# Variants of a minibinder against partner of bursicon

The target is partner of bursicon from Araneoidea: MPKKMTSNFANYLLITWYTFLLINQVCSREQNEVEVAEVVAAMKDACETLPSTIQVTKEEYDDLGNVVRSCEGTIGVTKCEGTCTSQIQPSVVTPTGFLKDCHCCRETWMRQREILLTDCYTQDGKRIFGQQGTMVIHLKEPEACACHKCGL

The starting design is a 68-residue minibinder: DLEIIKIEIWYDDDGYIDEIKITFDDGSFIFIAQESREGNKFYYRAWFLDKNGTITKEPINFVVEDNN

Modelled complex:
């Protein structure tokens, strides 16, 4: 006849497991409240220059419009991301009846970079080496980002 | 104190070096490609690149002669 496990050991496991579930439920609620506070804080001026990664594909064409080669790469770049405080309020002194104070998260300065693409392919997808196996491209990226008046 | 973590070499059909990529532990790399060939003279260009693919120094051109 199989013996049942003692109630003391089974109760201990159940209590421990139930306590773990309750802790996870409480932590989820606190996490949600923290997430809301972090979202509200992010809705203030929180414009940042952040790292990002882009996939670049650049095609070269001949005089007839045929693709001669296609070069590609994964490159690290910067971006502007975030929120800026903006408001519209009533006004009796403006012709429109309100004042707008709008700010956008955008670049303060751009910088130019030279990028080498080292993975070049024929139209048939064969890897090209040597002289036509590289391509130098230029791109501009944000050096610094801040909240600026929109439209400037 | 950069350490080399990988060296990749590509050869052409005649067994000569077409490209070399030397990768360092910070993700930066040197890329060397054959620009042209005249007889036994092989003209290469070396680029210096950071981990994001940016050219950080002016490229170096050099010639290698195969006297064999």
């Amino acid at each position: 006849m199989p013996k049942k496990m003692t109630s003391n050991f089974a109760n201990y496991l159940l209590i421990t497991w139930y306590t773990f579930l309750l802790i996870n439920q409480v932590c989820s609620r606190e996490q949600n409240e923290v997430e809301v506070a972090e979202v509200v804080a992010a809705m203030k001026d929180a414009c940042e220059t952040l790292p990002s990664t882009i996939q670049v594909t650049k095609e070269e064409y001949d005089d007839l419009g045929n693709v001669v080669r296609s070069c590609e790469g994964t490159i690290g770049v910067t971006k502007c991301e975030g929120t800026c405080t903006s408001q519209i309020q009533p006004s009796v002194v403006t012709p429109t009846g309100f004042l707008k104070d709008c700010h956008c998260c955008r670049e303060t300065w751009m910088r130019q970079r030279e990028i080498l693409l080292t993975d070049c392919y024929t139209q048939d997808g064969k890897r090209i080496f040597g002289q036509q196996g590289t391509m130098v491209i230029h791109l501009k990226e944000p050096e610094a980002c801040a909240c600026h008046k929109c439209g400037l | 104190d950069l350490e080399i973590i990988k060296i990749e070499i590509w050869y052409d059909d005649d067994g000569y070096i077409d490209e070399i990529k030397i990768t360092f532990d910070d993700g930066s790399f040197i890329f060397i490609a054959q620009e042209s060939r005249e007889g036994n003279k092989f003209y290469y260009r070396a680029w210096f690149l950071d981990k994001n693919g940016t050219i950080t120094k002016e490229p170096i051109n050099f010639v290698v002669e195969d006297n064999n």

Every structure and binding outcome here comes from computation rather than experiment.

## The fourth strand, the following loop and the first strand

The first mutant combines L49Q and G53P. Binder L49, on strand 4, rests against target L116, while G53, in the following loop, shares a backbone hydrogen bond with that residue. The variant is predicted to bind far more weakly than the starting design, which remains the running best. No reliable pose emerges. A polar amide may suit L116 poorly, and proline cannot donate a backbone hydrogen bond, but the two effects cannot be separated.

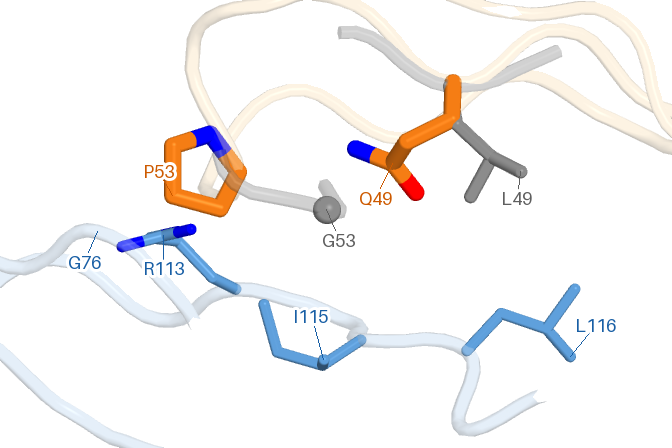
L49Q and G53P overlaid on the earlier pose, with old side chains gray, new ones orange, and target G76, R113, I115 and L116 blue. The close-ups each come from a single predicted structure, whose polar contacts are dashed; the description keeps to bonds found in a majority of the models.

W10Y changes a strand 1 residue that lies against target F129. In predicted binding, it roughly matches the running best and is not kept. Tyrosine still touches F129, so the larger ring seems unnecessary.

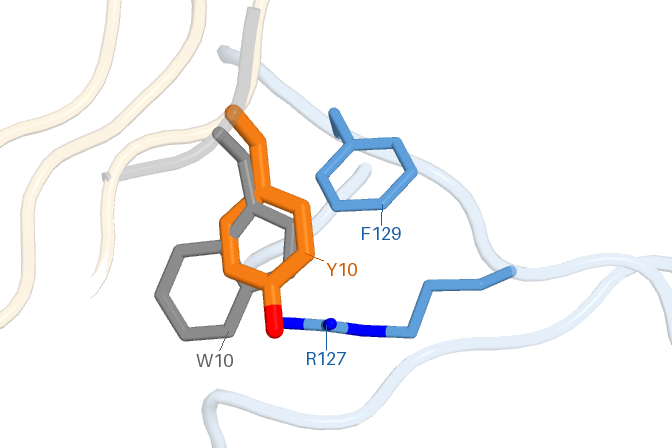
W10Y beside target R127 and F129.

W47V replaces the strand 4 tryptophan that covers target L116 and T134. Against the running best, modelled binding is far weaker. The binder cannot be placed with confidence; valine is probably too small to cover the same patch.

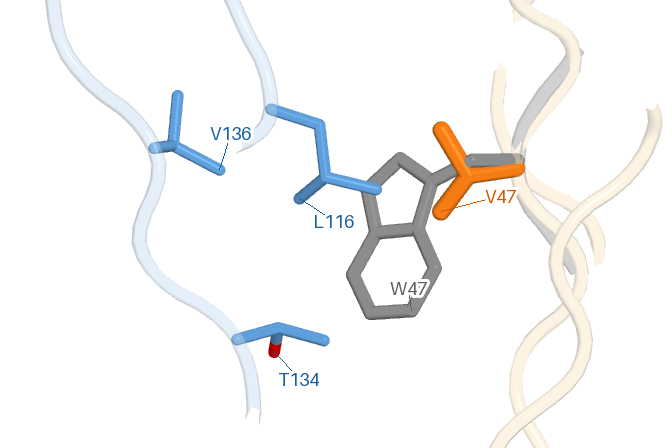
W47V overlaid on the earlier pose, with target L116, T134 and V136.

G53W adds a large side chain where the binder's backbone bonds to target L116. In this model, binding appears no better or worse, so glycine stays. Tryptophan keeps the bond and reaches target I75 and T118, but binder F31 loses touch with L116. Gain and loss may cancel.

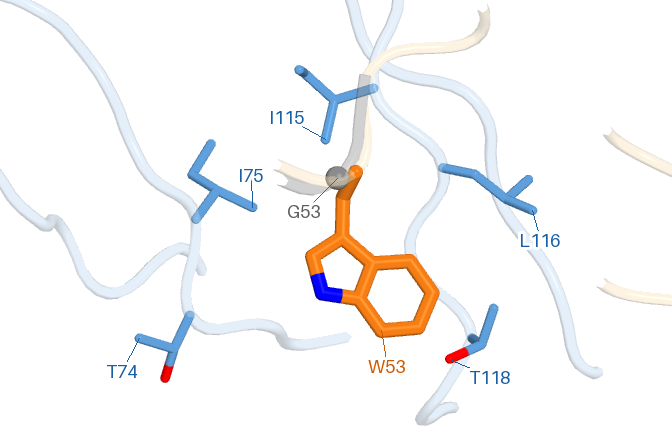
G53W among target T74, I75, I115, L116 and T118.

The next mutant pairs W47V with T54N. Binder W47 covers target L116 and T134, while loop residue T54 leans on target R113 and hydrogen-bonds to it. The prediction suggests far poorer binding, with no dependable pose. W47V does as much alone, so the effect of T54N is unknown.

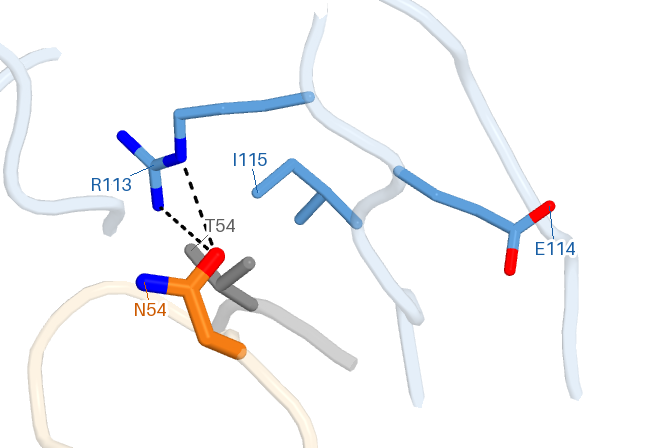
T54N near target R113, E114 and I115.

A33T and I55F come together. Binder A33, on strand 3, only grazes target G130, whereas loop residue I55 nestles among target E114, L116 and V136 and shares a backbone bond with E114. The pair sharply reduces predicted affinity and leaves the pose uncertain. Either larger side chain could crowd the interface.

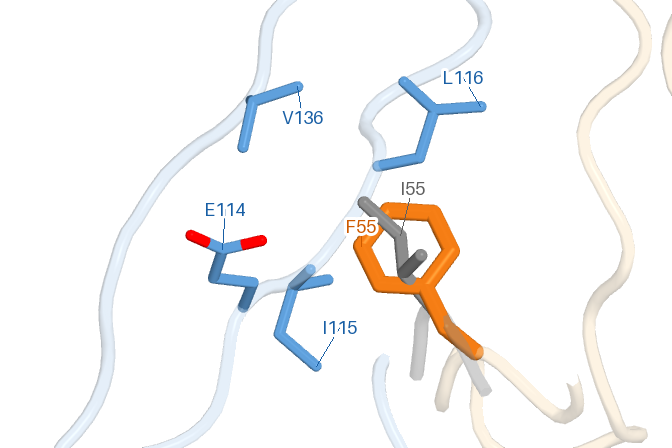
I55F with target E114, I115, L116 and V136.

## The second strand and the target's F129 loop

Y11L and E19D alter strands 1 and 2. Binder Y11 has no lasting target contact, while E19 forms a salt bridge with target R127, touches F129 and hydrogen-bonds to the G130 backbone. This variant is expected to bind more strongly and becomes the running best. D19 loses the salt bridge but keeps the other contacts, L11 stays uninvolved, and binder A33 settles against G130. The shorter acid may let the target loop come closer, though neither edit is tested alone.

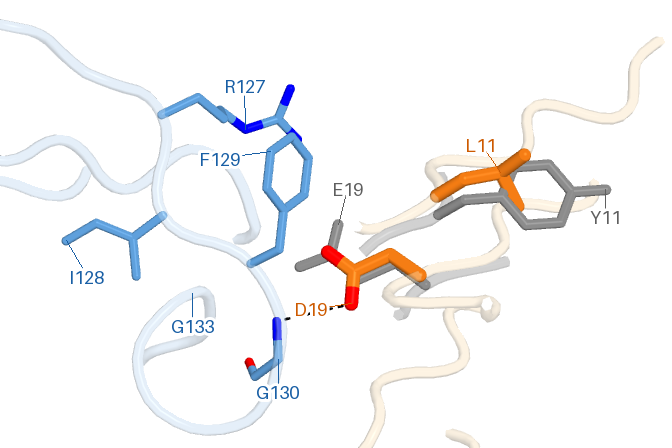
Y11L and E19D with target R127, I128, F129, G130 and G133.

D18L replaces a strand 2 aspartate that sits against target F129. It outperforms the running best in predicted binding and is carried forward. Leucine meets the same ring, although binder D19 loses its bond to target G130. A hydrocarbon side chain is probably a better partner for phenylalanine than a carboxylate, which is costly to strip of water.

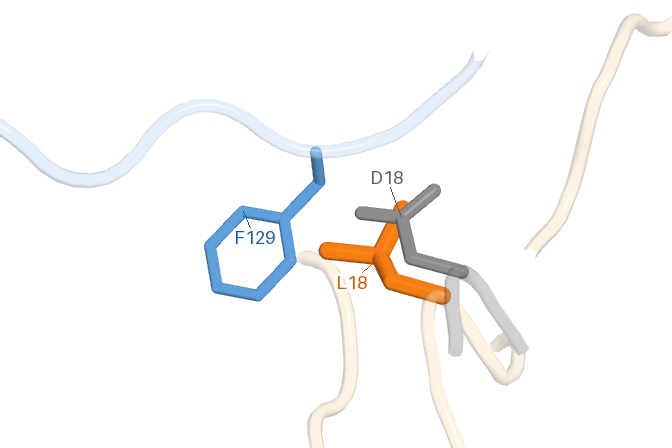
D18L beside target F129.

## The surface around target L116

F31Q changes the strand 3 ring that spans target L116, T118 and T134. Compared with the running best, computed binding is far weaker. Glutamine retains only T118, suggesting that a flexible polar group cannot replace a broad ring on this patch.

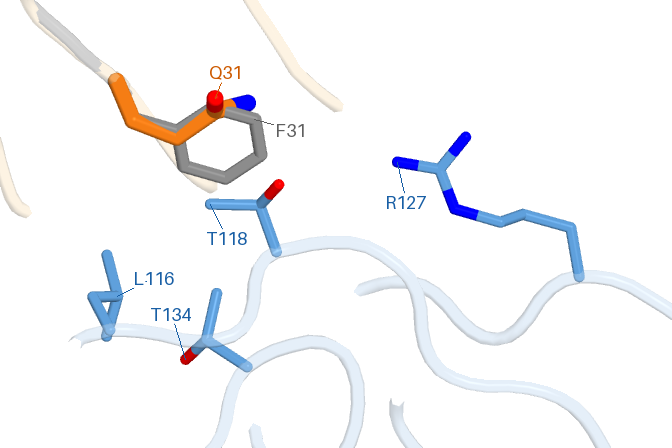
F31Q with target L116, T118, R127 and T134.

T54L replaces the loop threonine that touches and hydrogen-bonds to target R113. In this model, the edit leaves the binder worse at binding. The pose shifts, and leucine contacts target R113 and I115 without the hydrogen bond. Binder N52 also loses its bond to R113, while D19 regains its bond to target G130. The polar contacts with the arginine seem worth more than these gains.

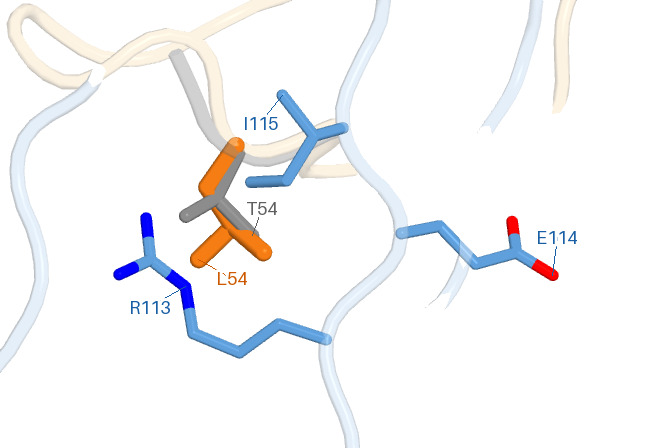
T54L with target R113, E114 and I115, the old binder overlaid on the new pose.

L49M alters the strand 4 leucine resting on target L116. The calculation suggests better binding, and this mutant becomes the running best. Methionine still meets L116, while binder W10 gains contact with target R127 and binder I55 with target I115. A more flexible side chain that remains nonpolar may let the surfaces fit more closely.

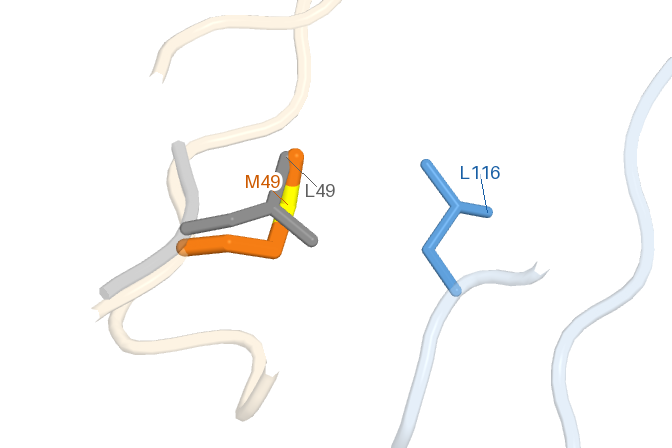
L49M beside target L116.

F31V puts a small branched residue in place of the binder's ring over target L116, T118 and T134. The substitution reduces predicted affinity. Like glutamine, valine touches only T118, so nonpolar character without reach is apparently not enough.

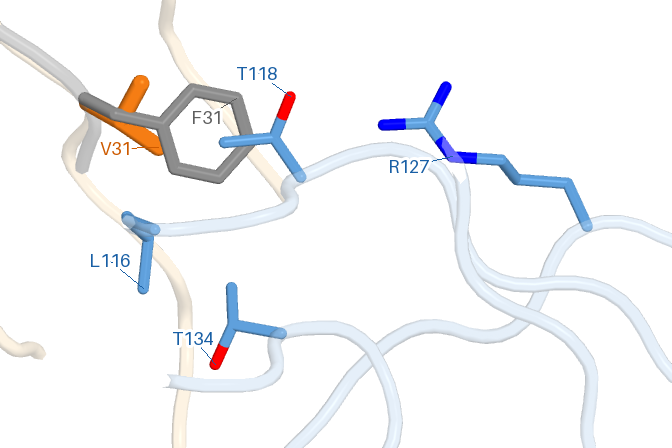
F31V with target L116, T118, R127 and T134.

G53R changes the loop glycine, which in the running best only brushes target R113 through L116. Binding is expected to be on par with the running best, and the edit is not kept. In a shifted pose, R53 hydrogen-bonds to target T118 and the backbones of T74 and L116. Binder F31 loses contact with L116, however, and binder N52 loses its backbone bond to target G76. As with tryptophan, new contacts seem to be paid for elsewhere.

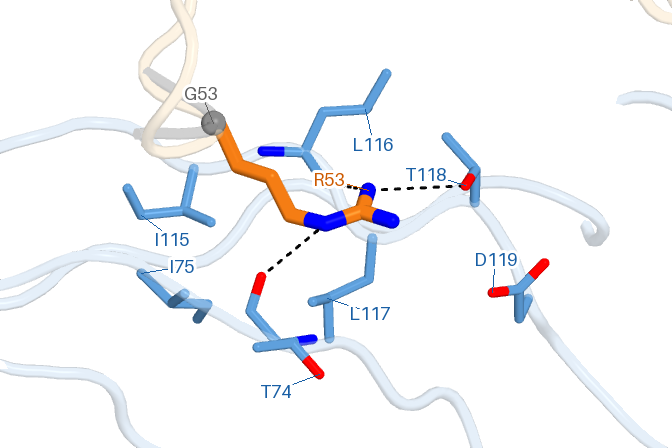
G53R with target T74, I75 and I115 through D119, the old binder overlaid on the new pose.

I55L moves the branch point of a loop side chain that now touches target E114, I115, L116 and V136. It underperforms the running best in modelled binding. Leucine keeps the backbone bond to E114 and every contact except I115. The site probably favors isoleucine's shape, a reading compatible with the earlier mutant carrying I55F.

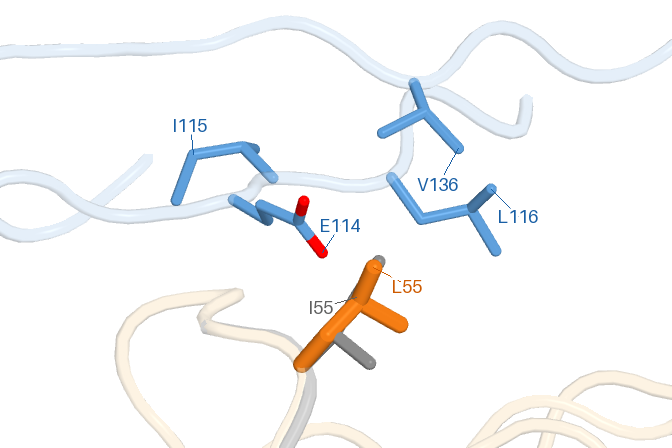
I55L among target E114, I115, L116 and V136.

F31Q is next combined with N52H. Binder F31 spans target L116, T118 and T134, while loop residue N52 lies against target G76 and bonds through its backbone to G76 and R113. Relative to the running best, predicted binding is far weaker. H52 preserves those contacts, but Q31 again holds only T118. The pose shifts, binder W10 leaves target R127, and contacts appear with target Y12, I23 and V26. Given its earlier result, F31Q could explain the loss by itself.

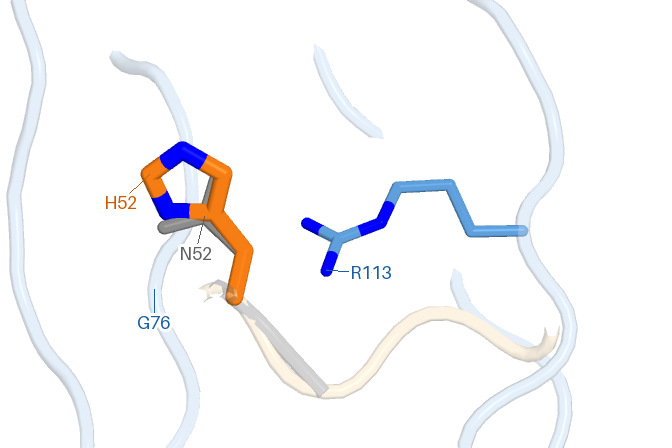
N52H with target G76 and R113, the old binder overlaid on the new pose.

F29W and F31Y enlarge two rings on strand 3. Binder F29 makes no consistent target contact, while F31 covers target L116, T118 and T134. In this model, the pair appears to improve binding, and both edits join the running best. Y31 keeps all three contacts and W29 reaches T118. As the pose shifts, binder D19 and Q34 regain hydrogen bonds to the backbones of target G130 and Q131, respectively, and binder W10 leaves target R127. Broader aromatic cover may explain the gain, but neither edit can be credited alone.

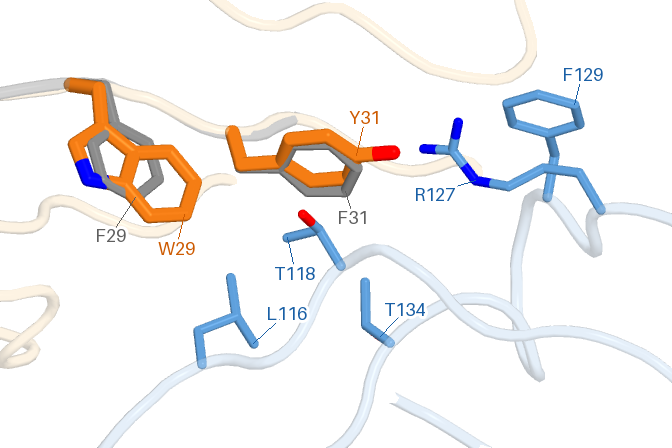
F29W and F31Y with target L116, T118, R127, F129 and T134, the old binder overlaid on the new pose.

## The first strand and outlying positions

W10N puts a small amide in place of the strand 1 ring that touches target F129. The prediction suggests essentially unchanged binding, so tryptophan stays. N10 still meets F129. Binder D19 trades its bond to target G130 for a salt bridge with R127, and binder Q34 loses its bond to target Q131. Together with W10Y, this implies a tolerant position.

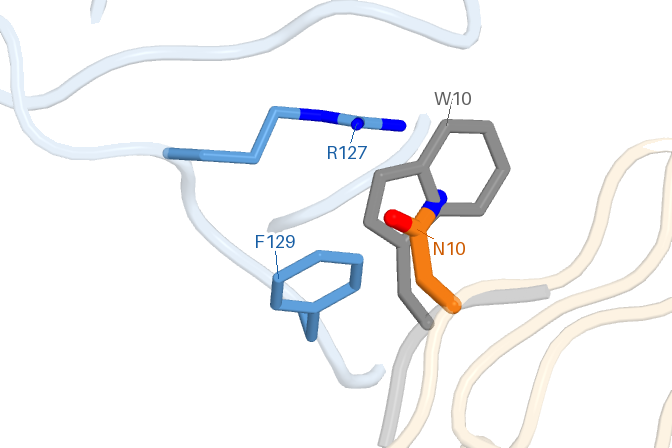
W10N beside target R127 and F129.

D13W and F42T change a loop residue and a strand 4 residue, neither in regular contact with the target. The pair is about neutral for predicted affinity and is not kept. The pose shifts, but neither new side chain engages the target steadily, which probably explains the indifference.

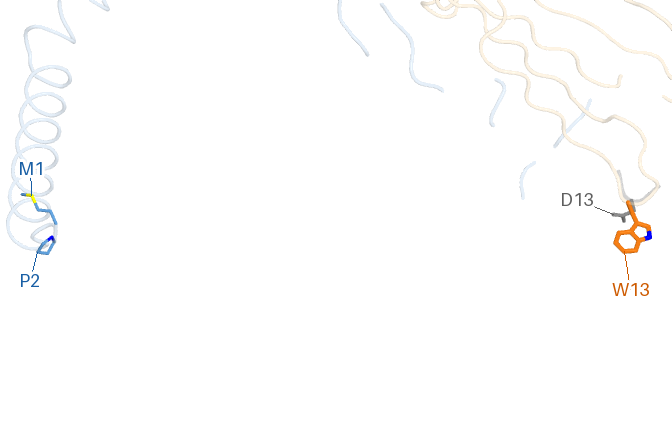
D13W with target M1 and P2.

## The interface as a whole

The best design carries Y11L, D18L, E19D, F29W, F31Y and L49M. It is predicted to bind far better than the start, through a confidently modelled interface.

Its sequence is: DLEIIKIEIWLDDDGYILDIKITFDDGSWIYIAQESREGNKFYYRAWFMDKNGTITKEPINFVVEDNN

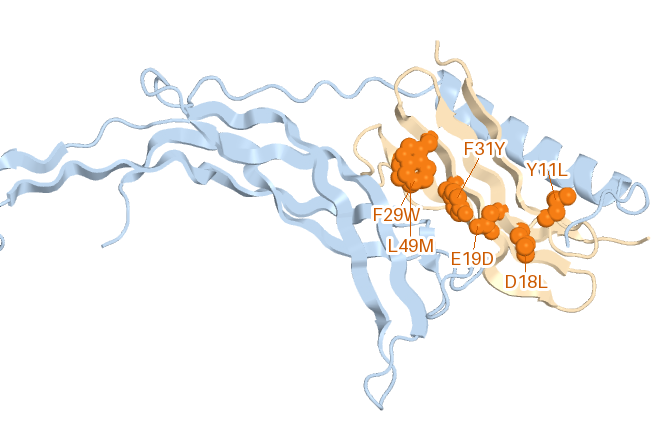
The final complex, with the target pale blue, the binder pale orange and side chains that differ from the start as orange spheres.

The predictions favor broad, largely nonpolar cover of target L116 and neighboring T118, T134 and V136. On the binder, that means tryptophan at 47, an aromatic ring at 31, methionine at 49 and isoleucine at 55, with W29 and Y31 favored as a pair. Against target F129, they prefer leucine to aspartate at binder position 18, and they favor D19 together with L11. A salt bridge to target R127 appears optional. Near target R113, they favor the hydrogen-bonding threonine at binder position 54, in a loop whose backbone also bonds to target G76 and E114.

The predictions disfavor losing the ring at binder position 31 or 47, placing leucine at 54 or 55, and the pairs L49Q with G53P and A33T with I55F. The replacements tried at 10, 13 and 42, like tryptophan or arginine at 53, bring no predicted advantage.